A minibinder against a Bacteroidota maltose acetyltransferase domain-containing protein

The target was a maltose acetyltransferase domain-containing protein from Bacteroidota, possibly just one domain of it. The site combined a loop near its N terminus with a largely hydrophobic stretch of strands and loops near its C terminus.

Target sequence: MSEKEKMLSGLLYQAGDPELTADRIKARKLLKAYNLSDPEEIEERKGLLKKLIGKSGGNFWIEPPFQCDYGYNISVGDDVFINFNCLILDVVRVKLGIVCW

Starting minibinder, 88 residues: QTIIFPLDEDAEDGPKLHGVLVRFEQPDGSVLMAIRSARTEAEADRTERQMVRELRREAGDEDAAVLVMTTSMDPDGEITARTRIVSR

Modelled complex:
Amino acid sequence: MSEKEKMLSGLLYQAGDPELTADRIKARKLLKAYNLSDPEEIEERKGLLKKLIGKSGGNFWIEPPFQCDYGYNISVGDDVFINFNCLILDVVRVKLGIVCW
Amino acid sequence: QTIIFPLDEDAEDGPKLHGVLVRFEQPDGSVLMAIRSARTEAEADRTERQMVRELRREAGDEDAAVLVMTTSMDPDGEITARTRIVSR
Repeated sequence: MSEKEKMLSGLLYQAGDPELTADRIKARKLLKAYNLSDPEEIEERKGLLKKLIGKSGGNFWIEPPFQCDYGYNISVGDDVFINFNCLILDVVRVKLGIVCW
Repeated sequence: QTIIFPLDEDAEDGPKLHGVLVRFEQPDGSVLMAIRSARTEAEADRTERQMVRELRREAGDEDAAVLVMTTSMDPDGEITARTRIVSR
């Protein structure tokens, strides 16, 4: 099994694995862009969140600053608001259906 | 600061609102980790003990000081997280 497969299955894995490291770097670049973005550039911010978050519903928003490991393991439903200074450790699937404050 | 991890509110066999993370940095600088979710606090406690045992066996160090982080979501959607070192 790859280290990514181990991680997603809840097994012990090597956090320094090259694929996992590359995935975290990709997420960090998107997070950097998002957290430093102009709050008036709404469409740019929406586009960055769409690239980062695995699955999102309508009226989803995250107030920066925001941090996560991968982004692609996060699924949110409709009308989810995540306030500033949230850290999501999405090394396995994180699904938020109703409220995260 | 709000910390969220391995939650699945819509899991088929009931919501998994508890998460357990274990982490250990080995002497060579490599890091072993695992994260699992659970449906109840009791299941999370059993899962934590199992994860620490598995990690110590994999590391070859039964005295490994393992970082453990647990999270839970209450009925109001509030998430709490606790971090501790398990050194036994």

All structures and binding outcomes described here were computed, and none was measured.

In the starting model, the binder's first strand paired with the backbone of target Asn85, Leu87 and Leu89, and the following loop ran past target Lys95 to Gly97. Its third strand lay along the target loop from Gly10 to Ala15, while its helix leaned on target Leu12. Each variant was made from the best design so far, called the template.

1. Binder Ser30, on the third strand and only grazing target Gln14, was changed to Gln. With this substitution included, the binder was predicted to track the template closely. Gln30 also just grazed Gln14. Binder Gln26 gained a hydrogen bond to that residue and binder Ile35 met target Tyr13, but neither brought an evident benefit, and Ser30 stayed.

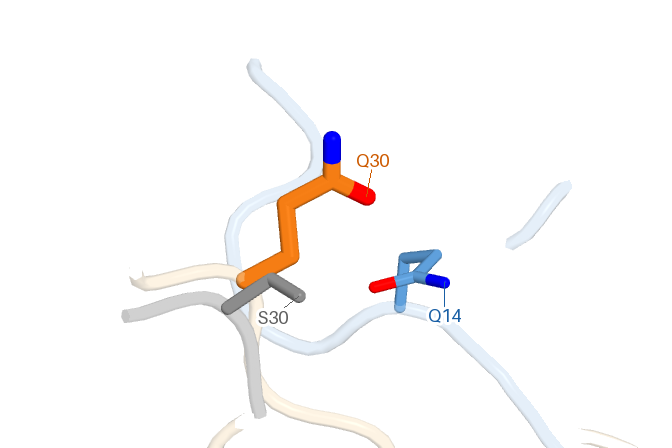
Binder Ser30 to Gln beside target Gln14, with the old side chain gray, the new one orange and target residues blue. Each close-up shows one of several predicted models, with close polar atoms joined by dashes; some don't hold up in repeat predictions, and the text doesn't count them.

2. Binder Arg36, further along the third strand, was changed to His. The arginine had rested against target Gly10 and hydrogen bonded to its backbone. For the modelled complex, this was a strongly affinity-reducing change, and it was dropped. The variant could not be placed reliably on the target. Histidine is shorter and mostly uncharged, so it may have failed to reach the backbone carbonyl as arginine did.

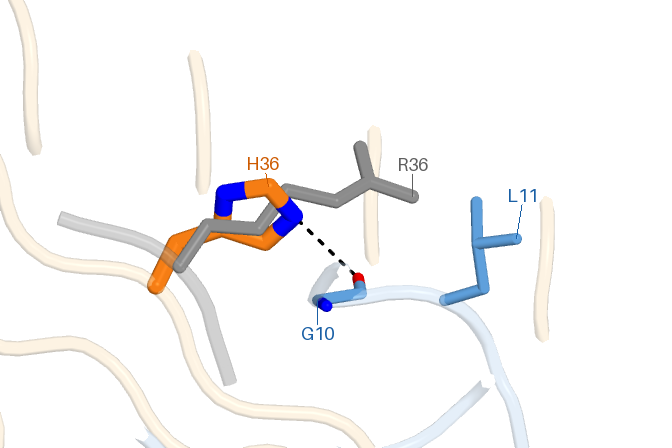
Binder Arg36 to His, with target Gly10 and Leu11.

3. Binder Leu32 to Phe was combined with Arg36 to Leu, both on the third strand. Leu32 had brushed target Tyr13 and Gln14, while Arg36 held target Gly10. The variant showed far poorer predicted binding and was discarded. No trustworthy arrangement of the complex emerged. A leucine side chain cannot donate a hydrogen bond, which made position 36 the natural suspect, although the bulkier Phe32 could have contributed.

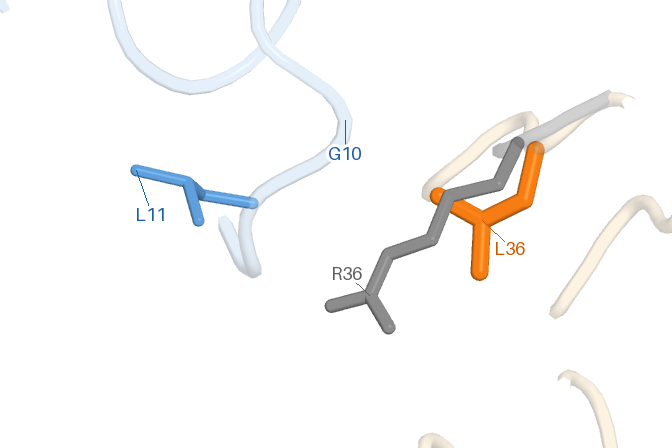
Binder Arg36 to Leu near target Gly10 and Leu11, with the variant laid onto the template's pose.

4. Binder Leu7 to Ala came with Arg36 to Glu. Leu7, in the loop after the first strand, had paired with target Lys95 through the main chain, and Arg36 had bonded to target Gly10. Placed in the template, the pair shifted predicted binding very unfavorably and was not kept. The binder's position was again uncertain. Glutamate offers no donor to a backbone carbonyl, so loss of the Gly10 bond would fit all three replacements of Arg36, though Ala7's share could not be separated.

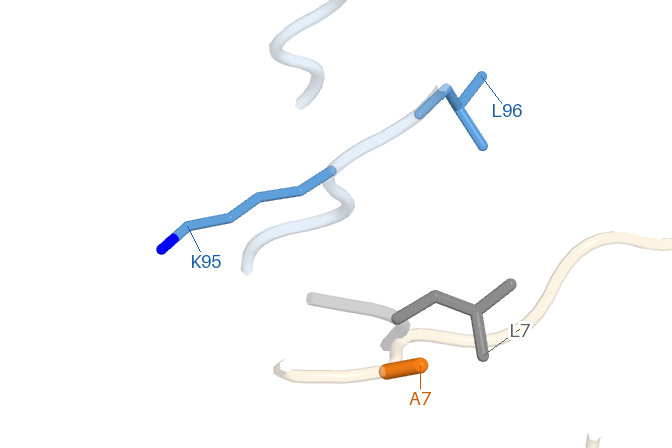
Binder Leu7 to Ala, with target Lys95 and Leu96.

5. Binder Thr2 to Arg was paired with Leu32 to Ile. Thr2, on the first strand, had made backbone hydrogen bonds with target Asn85 and Leu87 and lain against Cys86, while Leu32 skimmed target Tyr13 and Gln14. With both included, the binder was expected to stay level with the template, which was retained. Ile32 behaved like the leucine, but Arg2 made only glancing contact with target Asn83 and Cys86. The contacts did not explain why this loosening cost so little.

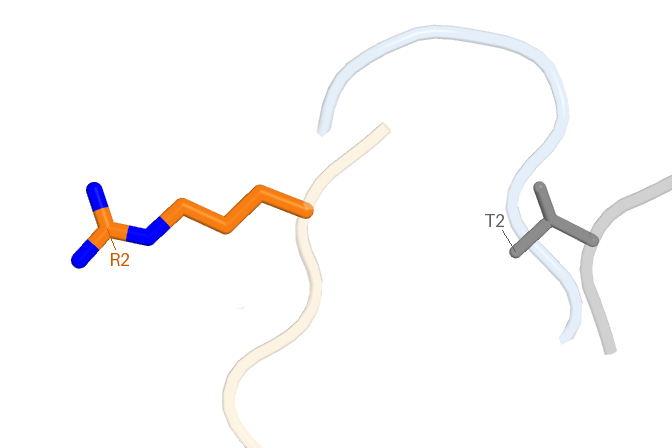
Binder Thr2 to Arg, with the old binder laid onto the new pose and no target residue close enough to draw.

6. Binder Ile35, on the third strand against target Val91 and Val92, was changed to Ala. For the modelled complex, this was a strongly affinity-enhancing change, and the variant became the template. Ala35 touched only Val92, so the gain did not come from added contact at this position. Possibly the branched isoleucine had crowded the valines, and a methyl group let the strand sit more comfortably.

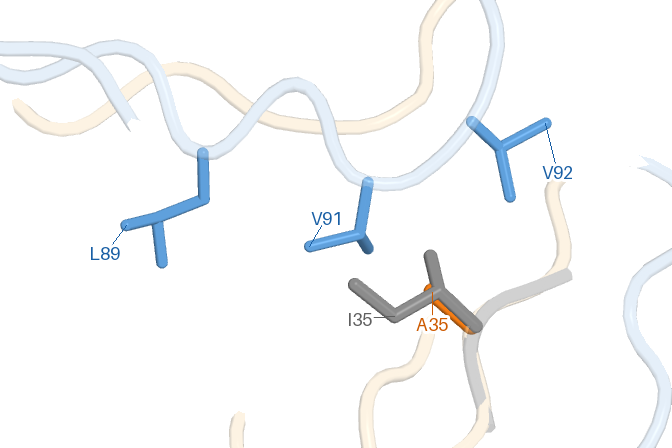
Binder Ile35 to Ala, with target Leu89, Val91 and Val92.

7. Binder Lys16, on the second strand and without lasting target contact, was changed to Tyr. The variant showed essentially unchanged predicted binding and was not adopted. Tyr16 did not engage the target either, which probably explained the indifference, although binder Asp8 picked up a contact with target Lys95.

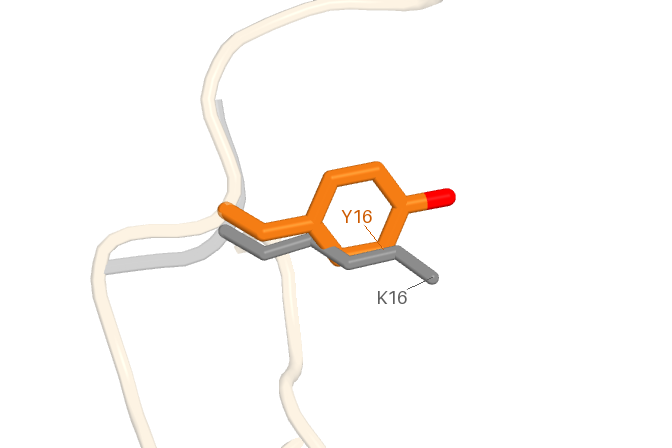
Binder Lys16 to Tyr, with no target residue near enough to draw.

8. Binder Glu9 was changed to Asp. This loop residue had paired with the main chain of target Lys95, lain against Leu96 and hydrogen bonded to the Gly97 backbone. Placed in the template, the substitution left computed binding about where it was, so Glu9 stayed. Asp9 preserved those contacts and added a bond to the backbone of target Ile98. The shorter carboxylate apparently did much the same job.

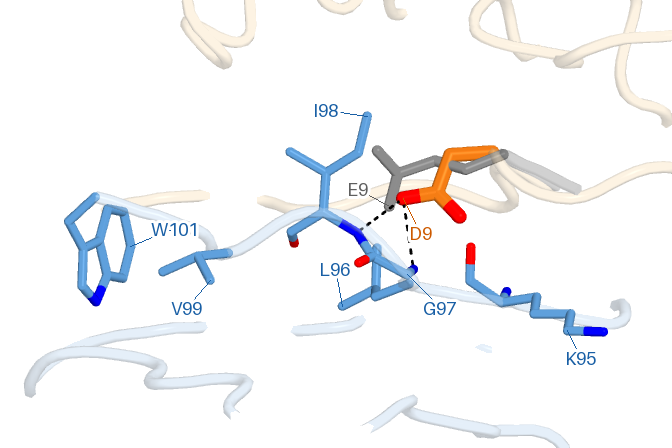
Binder Glu9 to Asp, with target Lys95 through Val99 and Trp101.

9. Binder Ile4 to Val came with Ala34 to Ser. Ile4, on the first strand, had nestled among target Cys86, Ile88, Leu96 and Trp101 while pairing with the backbone of Leu87 and Leu89. Ala34, on the third strand, had touched target Leu12. With both included, the binder was predicted to match the template closely, and neither was kept. Ser34 still met Leu12, whereas Val4 only brushed Leu87 and Leu89. That was a surprising loss of contact for a neutral result, and the model offered no clear explanation.

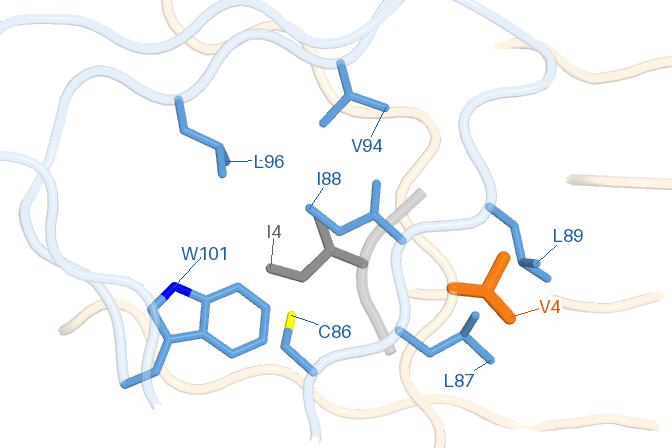
Binder Ile4 to Val, with target Cys86 through Leu89, Val94, Leu96 and Trp101.

10. Binder Leu7, the loop residue paired with the backbone of target Lys95, was changed to Ile. For the modelled complex, this was an affinity-neutral change, and the template stood. Ile7 kept the same pairing, presumably because a main-chain hydrogen bond depends little on which of these similar side chains is attached.

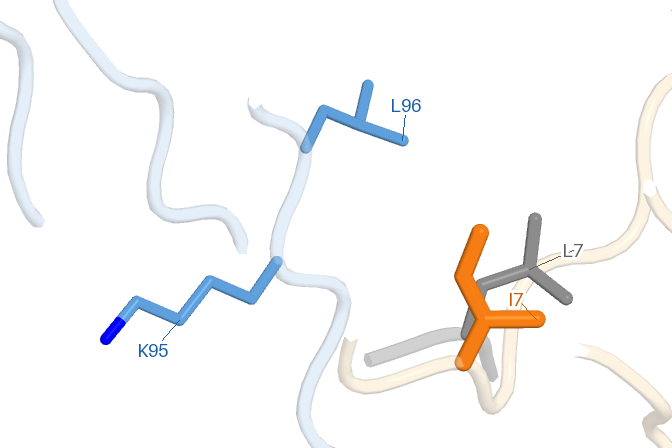
Binder Leu7 to Ile, with target Lys95 and Leu96.

11. Binder Phe5 to Ile was combined with Ala81 to Ser. Phe5, just past the first strand, had leaned on target Leu89, while Ala81, on the fifth strand, had no persistent target contact. The variant showed better predicted binding and became the template. Ile5 only grazed Leu89 and Ser81 stayed off the interface, but binder Leu21 now reached target Leu89 and binder Pro6 met target Val94. Removing the aromatic ring may have let these neighbors settle closer, though neither substitution was tested alone.

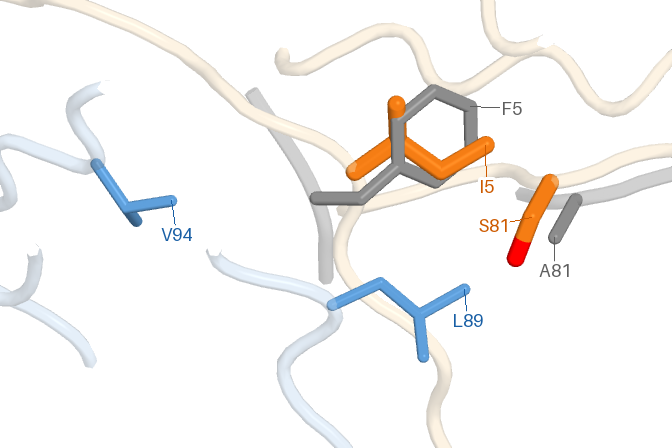
Binder Phe5 to Ile and Ala81 to Ser, with target Leu89 and Val94.

12. Binder Glu9, still lying along target Lys95, Leu96 and Gly97, was changed to Thr. In the template, this left predicted binding much as it was, and it was not carried forward. Thr9 kept the contacts and added a side-chain bond to the Lys95 backbone, while the backbone of binder Gly77 bonded to target Trp101. Position 9 therefore seemed not to need a negative charge.

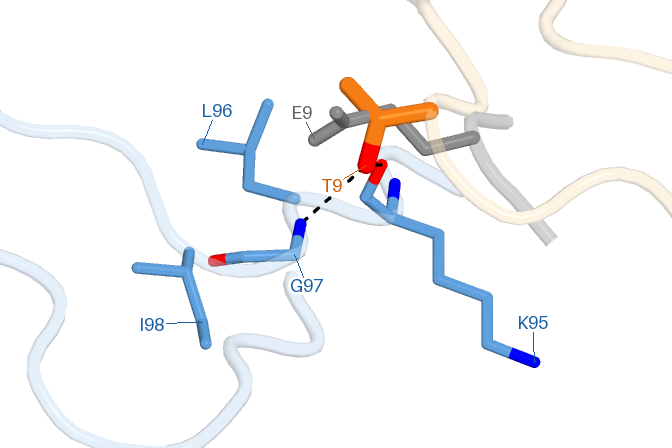
Binder Glu9 to Thr, with target Lys95, Leu96, Gly97 and Ile98.

13. Binder Glu9 to Thr was next combined with Met33 to Trp. Glu9 had contacted target Lys95 through Gly97. Met33, on the third strand, had paired with the backbone of target Tyr13 and lain against Tyr13 and Ala15. With both included, the binder was predicted to fall far short of the template, which was retained. Thr9 behaved as before and Trp33 kept the methionine's contacts, but binder Val31 lost its packing against target Ala15, and binder Asp8 lost a salt bridge to target Arg93. Since Thr9 alone had been neutral, suspicion fell on the tryptophan.

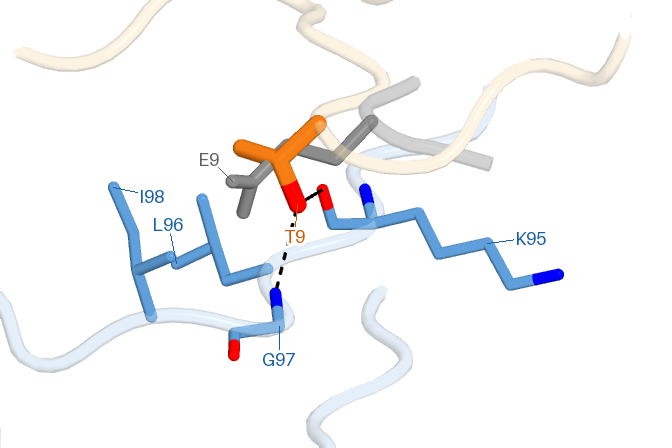
Binder Glu9 to Thr in the paired variant, with target Lys95 through Ile98.

14. Binder Gln1, at the N terminus against target Asn85, was changed to Arg. In the computed complex this was an affinity-neutral change, and Gln1 stayed. Arg1 only skimmed target Asn85 and Leu87. Chain ends are often mobile, and this side chain probably contributed little in either form.

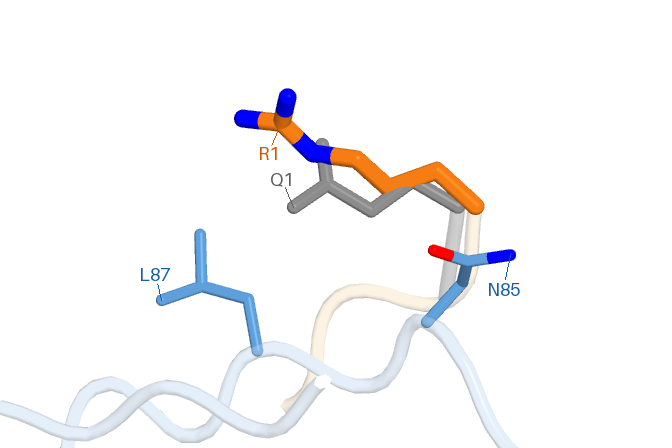
Binder Gln1 to Arg, with target Asn85 and Leu87.

15. Binder Met33, lying against target Tyr13 and Ala15, was changed to Trp on its own. The variant showed far poorer predicted binding and was dropped. Trp33 retained the backbone pairing and local packing, yet binder Val31 again lost its packing against Ala15. Tryptophan alone was thus enough for the loss, perhaps because its rigid indole displaced the neighboring part of the strand where flexible methionine could adapt.

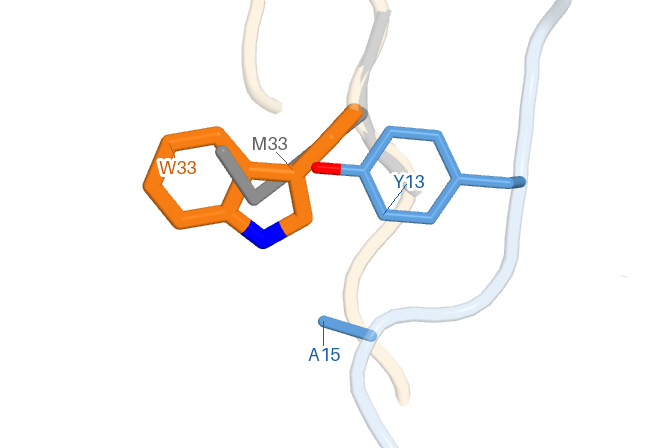
Binder Met33 to Trp, with target Tyr13 and Ala15.

16. Binder Pro6, in the loop resting on target Val92 and Val94, was changed to Gly. Placed in the template, it shifted predicted binding favorably, and this variant became the new template. Gly6 itself only brushed target Val92, Arg93 and Val94. However, binder Ile4 gained contact with target Val94, binder Ile5 with target Leu89, and binder Ala35 with target Val91. Freeing the backbone from the proline ring probably let these hydrophobic side chains seat better.

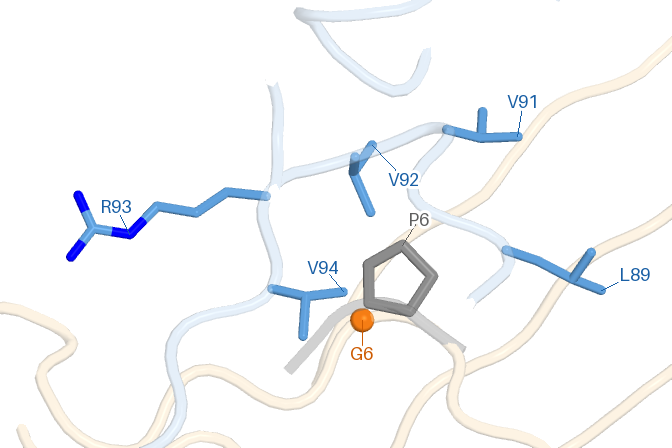
Binder Pro6 to Gly, with target Leu89 and Val91 through Val94.

17. Binder Asp10, a loop residue lying against target Lys95, was changed to Asn. With this included, the binder was expected to keep pace with the template, which remained unchanged. Asn10 touched Lys95 only lightly, and binder Asp8 lost its packing against target Arg93. The charge at position 10 apparently mattered little, perhaps because solvent screened it.

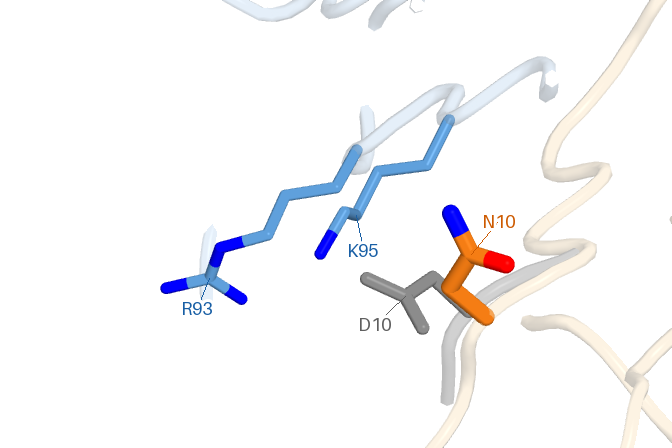
Binder Asp10 to Asn, with target Arg93 and Lys95.

18. Binder Ser30, on the third strand at the edge of target Gln14, was changed to Lys. For the modelled complex, this was an affinity-neutral change and was not kept. Lys30 made fuller contact with Gln14, but with glutamine also neutral here, the position seemed too peripheral for extra reach to help.

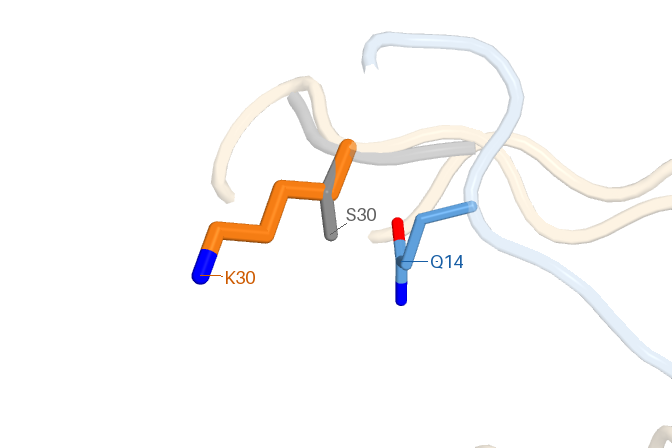
Binder Ser30 to Lys, with target Gln14.

The best design overall was variant 16, which carried Phe5 to Ile, Pro6 to Gly, Ile35 to Ala and Ala81 to Ser. It was predicted to bind far better than the starting design, and its interface was modelled with confidence.

Final sequence: QTIIIGLDEDAEDGPKLHGVLVRFEQPDGSVLMAARSARTEAEADRTERQMVRELRREAGDEDAAVLVMTTSMDPDGEITSRTRIVSR

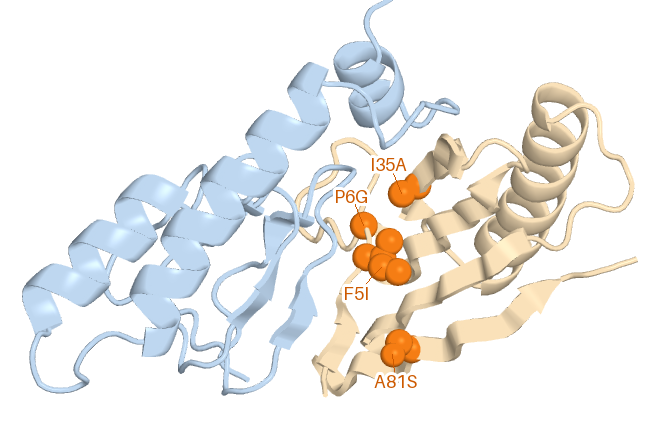
The whole final complex, with the target pale blue, the binder pale orange and the side chains that differ from the start as orange spheres.

The predictions favored a binder that paired with the target's backbone along both parts of the site. On the C-terminal part, binder Thr2 and Ile4 paired with target Asn85, Leu87 and Leu89, and binder Leu7 and Glu9 with target Lys95. Binder Ile3, Ile4, Ile5, Leu21, Met69 and Ile79 covered the hydrophobic surface, and binder Asp8 formed a salt bridge with target Arg93. On the N-terminal loop, binder Val31 and Met33 paired with target Ala15 and Tyr13, while binder Ala34, Leu55 and Glu58 gathered around target Leu12.

Among binder side chains, the predictions favored arginine at 36 to reach the target Gly10 backbone, flexible methionine at 33, small alanine at 35 and glycine at 6. Isoleucine at 5 was favored too, though tested only together with Ser81. Position 9 accepted Glu, Asp or Thr, all able to hydrogen bond to the target backbone, and the substitutions tried at 1, 2, 4, 10, 16, 30 and 34 made little predicted difference. The models argued against replacing Arg36, putting tryptophan at 33 or restoring isoleucine at 35. Beside the target's hydrophobic stretch from Leu89 to Val94, they favored less bulk and a freer backbone.